The target is a bacterial PaaI family thioesterase.

Target sequence: MRLLYLGDGEASFEAFPSRKFYNPQQRTHGGYAAALLDSAMGCAIFSRLGKESNFGTIELKVNFVRGIFAETGRLTCTGKVIHFGRRIQTAEARIIDAAGKLYAHGSGTFMVYNE

Starting nanobody, numbered sequentially along the chain: QVKLEESGGGLVQAGRSLRLSCAASEHLFDFFANGWFRQAPGKERESVAVIYDDDDSTSYADSVKGRFTISRDNAKKTLYLQMNSLKPEDTAVYYCAALRPRSIYRASWGQGTQVTVSS

Co-folded model of the target and the binder:
Amino acid sequence: MRLLYLGDGEASFEAFPSRKFYNPQQRTHGGYAAALLDSAMGCAIFSRLGKESNFGTIELKVNFVRGIFAETGRLTCTGKVIHFGRRIQTAEARIIDAAGKLYAHGSGTFMVYNE
Amino acid sequence: QVKLEESGGGLVQAGRSLRLSCAASEHLFDFFANGWFRQAPGKERESVAVIYDDDDSTSYADSVKGRFTISRDNAKKTLYLQMNSLKPEDTAVYYCAALRPRSIYRASWGQGTQVTVSS
């Protein structure tokens, strides 16, 4: 996964799927998309933090729109903060290809533990 | 608890260069993302430069591209920001920050170092 942008409540990553992430049906495991989305959202939240913080995902919803295969090629995963509260943050993210096709999207709820 | 400590700030004339350092405590093992943020008087804090641990890919604010370079020395546990061709608009408190994903996300922030660029 390669960083494209991180700042101001947004993070974007470039990723190339591979067969090592396949499930038994020979397509990328749903956990692959979920991990990309969660990482982009977590980094987007990080960009808004200004002090020592421990935070974690308490809810992650993923919509799988298109199958991801090794042949899919370059994907861009972009996460954006929706709500940035003192204790609770929400974010959304999406995975698209170079043609703008949507592969997955989702939202997450995150909580700060050390306040 | 992870500690981040910035140094290298100061007063400098426009057009000159400055190098910021951020030392991490010996308790750091790996960072997911490491970066420099800044806050000018009366303005919101903004991302300046970030380096991603996975492949050392970087991201820069448009206002600093071509002038600032982020780098790190893992053996010294130190993050750097080389700031060339400084402008008065670069005047701000500069913060070092790091994000580490273990079982939860852990974000660490330094106390900040002042950079003042005079015309």

All structures and binding effects described here come from computation, and none has been measured.

Should D55T be made in the starting design, the first parent, predicted recognition of the target will continue essentially unaltered. The binder's Asp55, in CDR2, rests against the target's Arg2, whereas threonine only grazes the neighbouring Met1. Although an acid beside an arginine looks favorable, the pairing seems to contribute little. The parent is kept.

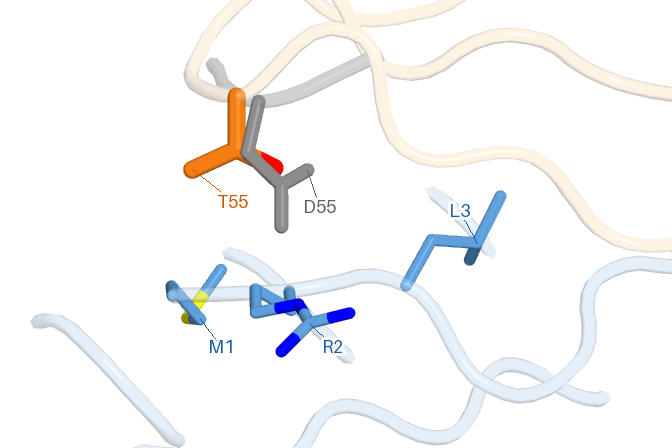
D55T beside the target's Met1, Arg2 and Leu3, with the old side chain in gray, the new one in orange and target residues in blue. These views use one predicted model apiece and draw its polar contacts as dashes; a bond that most other predictions lack is treated as absent in the text.

The binding call for S57W+Y105F is a large predicted loss. In the parent, CDR2's Ser57 lies against the target's Arg2 and Leu3 and hydrogen-bonds to the Leu3 backbone. CDR3's Tyr105 hydrogen-bonds to the target's Asp38, packs against Gly42 and Phe55, and pairs backbones with Phe55. The variant gives up both hydroxyls and adds a bulky indole, but it cannot be placed reliably on the target, and the two changes cannot be judged separately. Both are dropped.

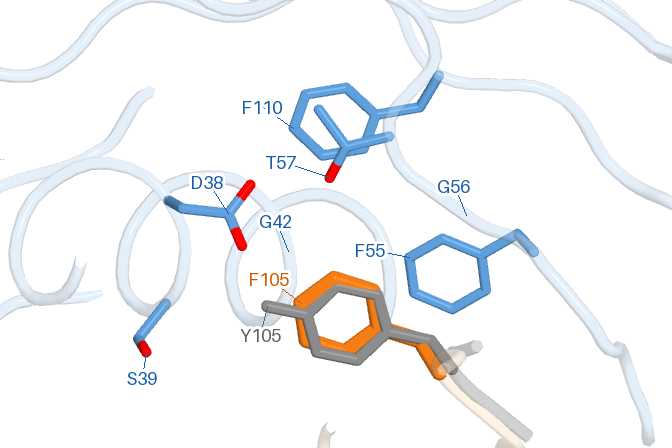
Y105F among target residues including Asp38, Gly42, Phe55 and Phe110.

The thing to know about D54K+Y105W is that it leaves the predicted interaction about where it was. The binder's Asp54 hydrogen-bonds to the backbone of the target's Met1, while lysine finds no lasting partner. Tryptophan at binder position 105 loses the contacts with the target's Asp38 and Gly42 but keeps both the packing and the backbone bond with Phe55. Neither the Met1 bond nor the Asp38 bonds appear essential, and the parent stands.

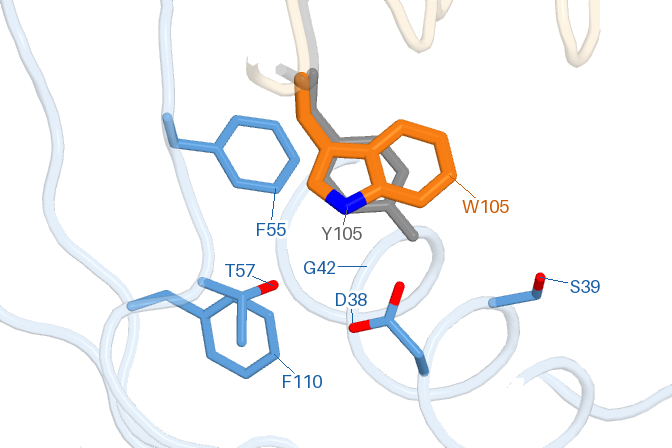
Y105W near the target's Asp38, Gly42, Phe55 and Phe110.

Should S57I+Y105F be made, recognition is expected to deteriorate. Again the model finds no dependable binding arrangement. Isoleucine is branched and cannot reproduce serine's side-chain hydrogen bonding at the edge of the target's strand. Since the binder has just tolerated losing the Tyr105 hydroxyl, position 57 is the likelier cause, and the pair is set aside.

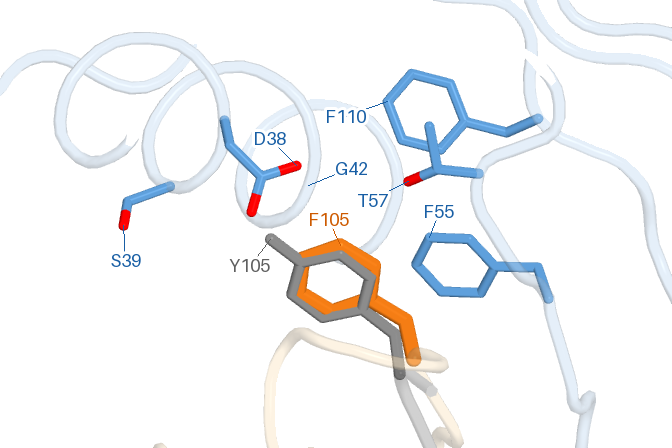
Y105F with the target's Asp38, Ser39, Gly42, Phe55, Thr57 and Phe110.

For S57M+Y105M, the computed binding call is a large loss. Methionine is flexible, but it offers neither the small polar group of the binder's Ser57 nor the flat ring that Tyr105 lays against the target's Phe55. With the position of the binder again uncertain, either change could be responsible. Neither is kept.

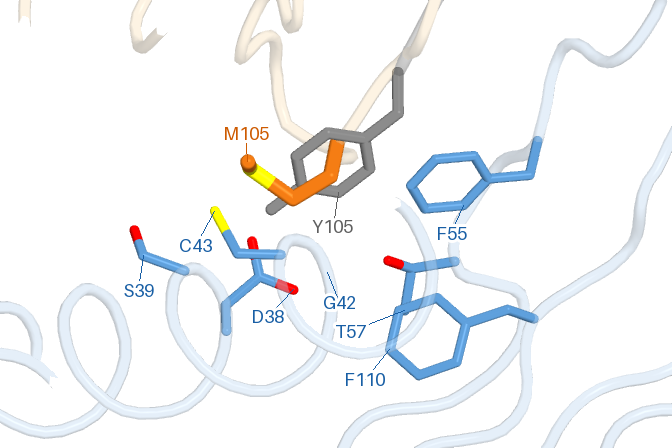
Y105M near the target's Asp38, Gly42, Cys43 and Phe55.

The thing to know about P101I is that it strengthens the modelled interaction. Neither proline nor isoleucine at this CDR3 position touches the target consistently, and the binder's Trp109 actually loses a hydrogen bond to the backbone of the target's Leu49. The contacts therefore do not explain the gain, though removing proline's ring may let the loop settle differently. This variant becomes the parent.

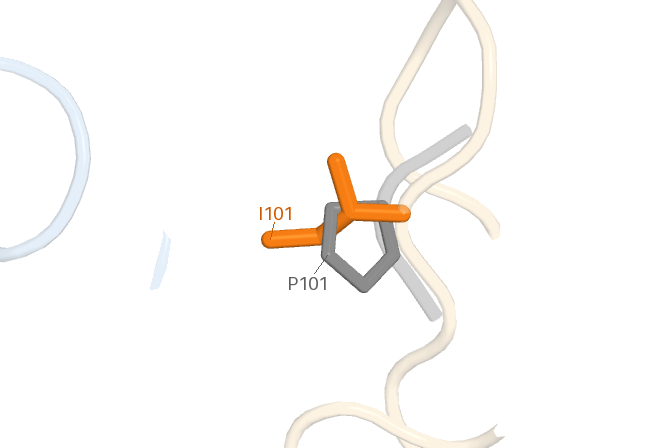
P101I, with no target residue near enough to be drawn.

Should S57L+L99M be made, predicted recognition will deteriorate sharply. The binder's Leu99, in CDR3, sits against a hydrophobic patch formed by the target's Cys43, Phe46 and Phe55, and methionine alters the shape presented there. No reliable complex emerges. This time the binder's Tyr105 is untouched, so the common feature of all the poorly placed variants so far is a larger, hydrophobic residue in place of Ser57. That implicates the serine without isolating it. The parent is retained.

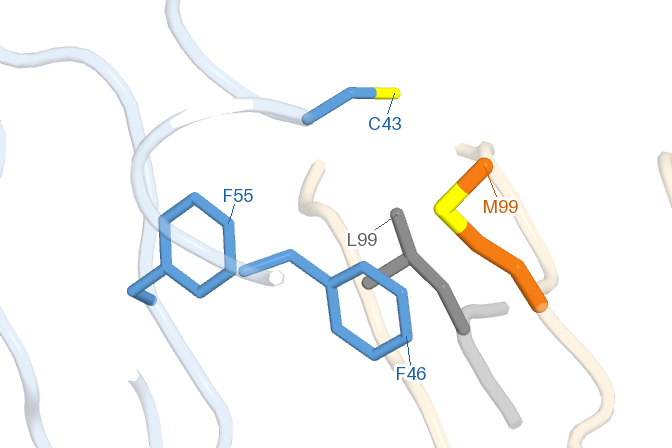
L99M against the target's Cys43, Phe46 and Phe55.

The binding call for I104P is a predicted loss. The binder's Ile104 reaches from CDR3 across the target's Asn54, Gly56 and Tyr113, while proline touches only Tyr113. Farther away, the binder's Phe32 loses its contacts with the target's Phe13 and Cys43. Shorter reach probably matters, and proline also constrains the backbone just before the residue that pairs with the target's strand. Isoleucine stays.

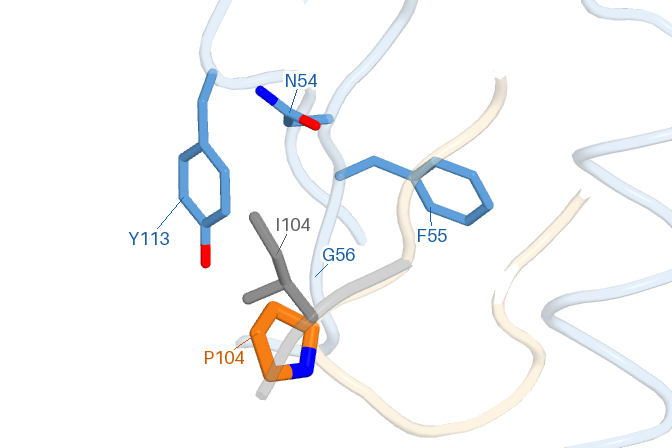
I104P beside the target's Asn54, Phe55, Gly56 and Tyr113.

The thing to know about A33V+Y105F is that it is computed to strengthen the interaction. In CDR1, Ala33 has no stable contact, but valine reaches the target's Phe46. The binder's Phe105 gives up tyrosine's hydrogen bonds to the target's Asp38, yet packs against Asp38, Gly42, Phe55 and Phe110 and preserves the backbone bond with Phe55. Both changes add nonpolar contact, and the framework gains contacts with the target's Asp8 and Glu52, so the credit cannot be divided. The pair enters the parent. Its success also points to position 57 as the trouble in the earlier trials containing Y105F.

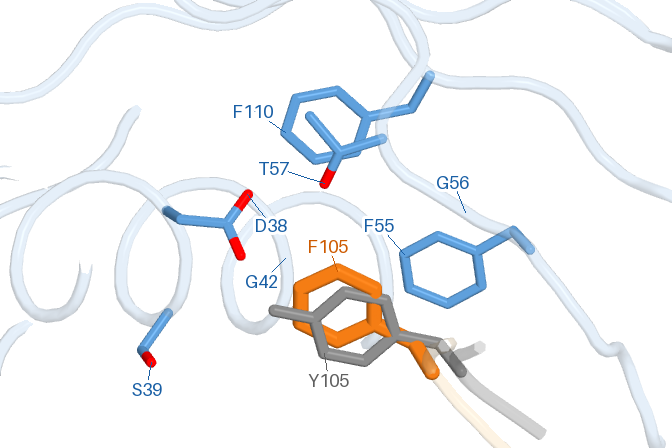
Y105F surrounded by the target's Asp38, Gly42, Phe55, Phe110 and their neighbours.

Should L99Y be made, recognition is predicted to deteriorate severely. The binder's Leu99 fits against Cys43 and Phe46 on the target's helix, whereas the tyrosine variant has no trustworthy placement. A long, rigid ring with a polar tip is probably too much for a site suited to a compact aliphatic group. Leucine is kept.

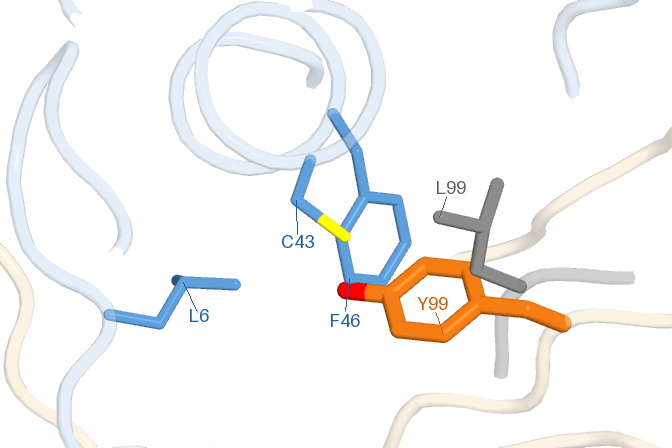
L99Y, laid onto the earlier design's pose, near the target's Leu6, Cys43 and Phe46.

The modelled binding call for V33L is a loss. The binder's Val33 packs against the target's Phe46, but the longer leucine only brushes Phe46 and Leu3, and the adjacent binder residue Phe32 loses touch with the target's Cys43. This looks like a matter of fit: alanine falls short, valine reaches, and leucine has the wrong shape to sit closely. Valine remains.

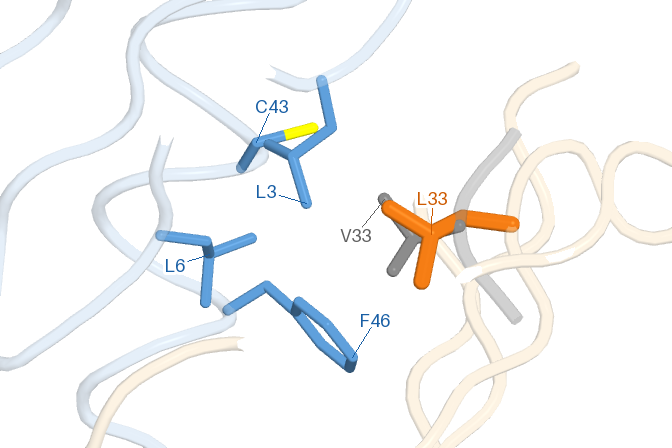
V33L among the target's Leu3, Leu6, Cys43 and Phe46.

The thing to know about I101V+F105Y is that it leaves the predicted interaction much as it is. In the current parent, the binder's Ile101 touches the target's Ser39, a contact that valine lacks. Tyrosine at binder position 105 recovers the hydrogen bonds to the target's Asp38 and gives up Phe110. Unless the two effects cancel, the rings are about equally suitable, which hints that Val33 supplied much of the gain from A33V+Y105F. The parent does not change.

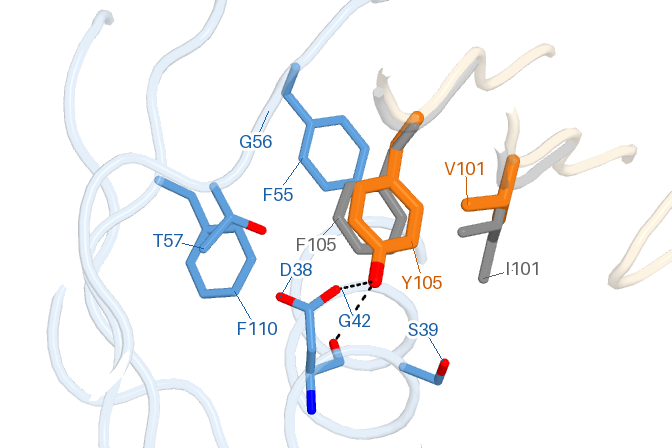
F105Y and I101V, with target residues including Asp38, Ser39, Gly42, Phe55 and Phe110.

Should Y52M be made, recognition is expected to improve. In the parent, CDR2's Tyr52 lies against the target's Arg2 and hydrogen-bonds to the Leu3 backbone. Methionine forgoes that bond and nestles among Met1, Arg2, Leu3 and Phe13, plausibly because a flexible, nonpolar chain follows this uneven surface better than a rigid ring. The binder's Val33 also gains the target's Leu6, and its Phe37 gains the target's Phe46 and Ser47, while the framework contacts with the target's Asp8 and Glu52 lapse. The change is carried forward.

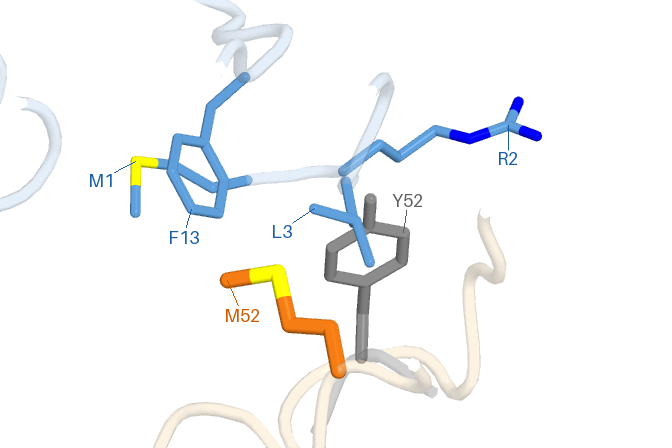
Y52M with the target's Met1, Arg2, Leu3 and Phe13, the old binder laid onto the new pose.

The binding call for D30G+I104V is a computed loss. Binder position 30, in CDR1, makes no persistent contact as either aspartate or glycine. Valine at binder position 104 keeps the target's Tyr113 but loses Asn54 and Gly56, just as proline did. That shared pattern suggests isoleucine's reach matters, although glycine may also loosen CDR1. Both changes are discarded.

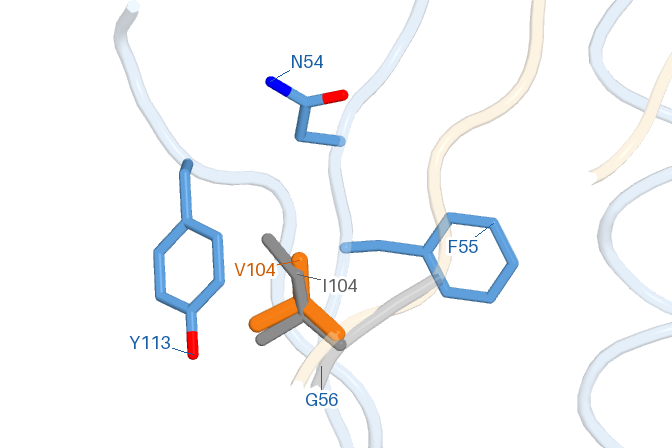
I104V next to the target's Asn54, Phe55, Gly56 and Tyr113.

The thing to know about I51Y is that it weakens the modelled interaction. The binder's Ile51, in CDR2, only skims the target's Leu3, and tyrosine makes no regular contact. The effects appear elsewhere: the binder's Val33 and Val50 both lose the target's Leu6, and new framework bonds to the target's Asp8 and Ser47 do not compensate. Ile51 may support the binding surface from within, where a large ring would disturb it. The parent is unchanged.

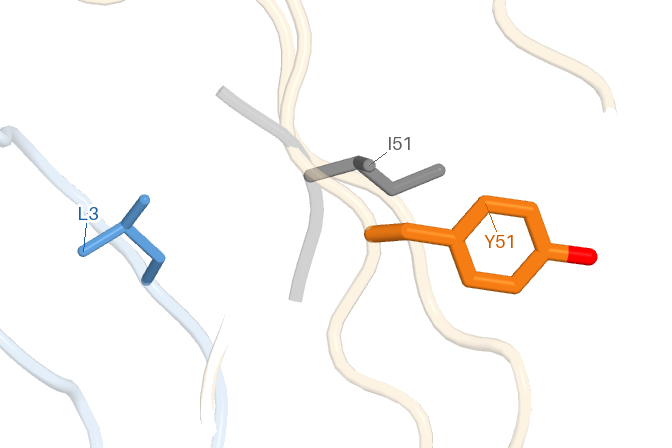
I51Y near the target's Leu3.

Should N34T be made, predicted recognition will carry on much as before. Neither asparagine nor threonine at this CDR1 position engages the target, even though the neighbouring binder residue Val33 does. The exchange of small polar groups appears harmless but is not adopted.

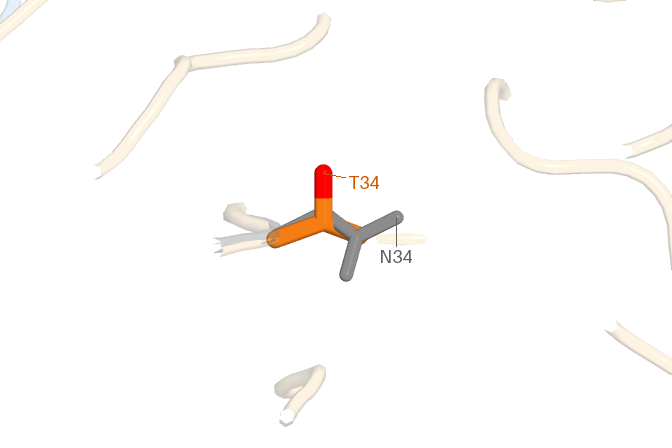
N34T, with no target residue close enough to show.

For D53R, the predicted binding call is no appreciable change. This CDR2 position has no sustained contact with the target before or after the charge is reversed, which probably explains the tolerance. A hydrogen bond appears between the binder's Arg45 and the backbone of the target's Leu49, without evident benefit. Aspartate stays.

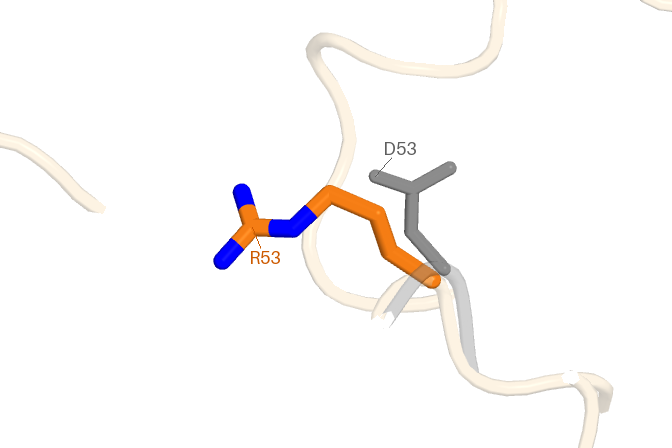
D53R, with no target residue within drawing range.

The thing to know about D55G is that it leaves the computed interaction more or less alone. Removing the binder's Asp55 side chain removes its contact with the target's Arg2. As with threonine, there is no clear cost, so this contact seems dispensable. The parent is kept.

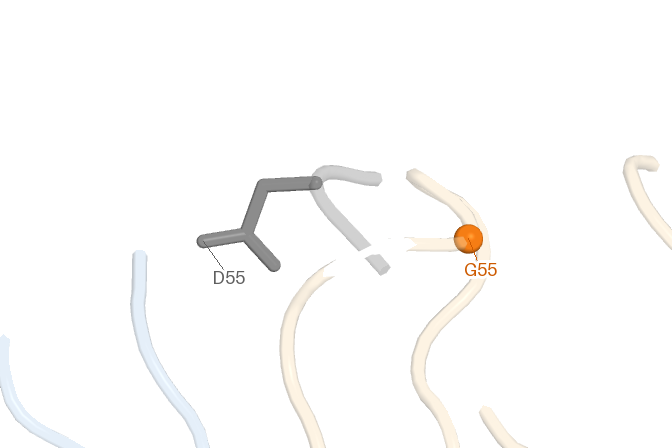
D55G, with the old binder laid onto the new pose and no target residue close enough to be drawn.

The best design carries A33V+Y52M+P101I+Y105F. It is predicted to bind far better than the starting nanobody, with a confidently modelled interface.

Final sequence: QVKLEESGGGLVQAGRSLRLSCAASEHLFDFFVNGWFRQAPGKERESVAVIMDDDDSTSYADSVKGRFTISRDNAKKTLYLQMNSLKPEDTAVYYCAALRIRSIFRASWGQGTQVTVSS

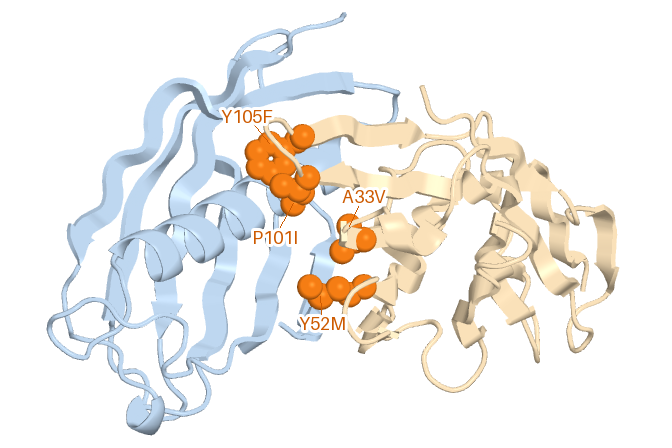
The final complex, with the target in pale blue, the binder in pale orange and the side chains that differ from the start as orange spheres.

The predictions favor a binder that covers the target's hydrophobic surface with closely fitted side chains and hydrogen-bonds to the exposed backbone on either side. At the centre, the target's Phe46 is met by the binder's Val33, Phe37, Ala97, Leu99, Ala107 and Trp109. Of those tested, position 33 does best with valine and position 99 with leucine. Extra bulk, as leucine at 33 or tyrosine at 99, is to be avoided.

Along the target's first strand, the predictions favor flexible, nonpolar methionine at binder position 52, with the binder's Ser47, Ser57 and Ser59 bonding to the target's backbone. Position 57 is best left small and polar, since every pair of changes that put a large hydrophobic residue there fared worse. Binder position 51 prefers isoleucine to tyrosine.

Along the target's strand from Ser53 to Gly56, the models favor isoleucine over shorter residues at binder position 104, an aromatic ring at 105, and backbone pairing through 105 and 107. Hydrogen bonding to the target's Asp38 appears optional. Isoleucine is preferred to proline at binder position 101, for reasons the contacts leave open, while the changes tried at binder positions 34, 53, 54 and 55 make little predicted difference.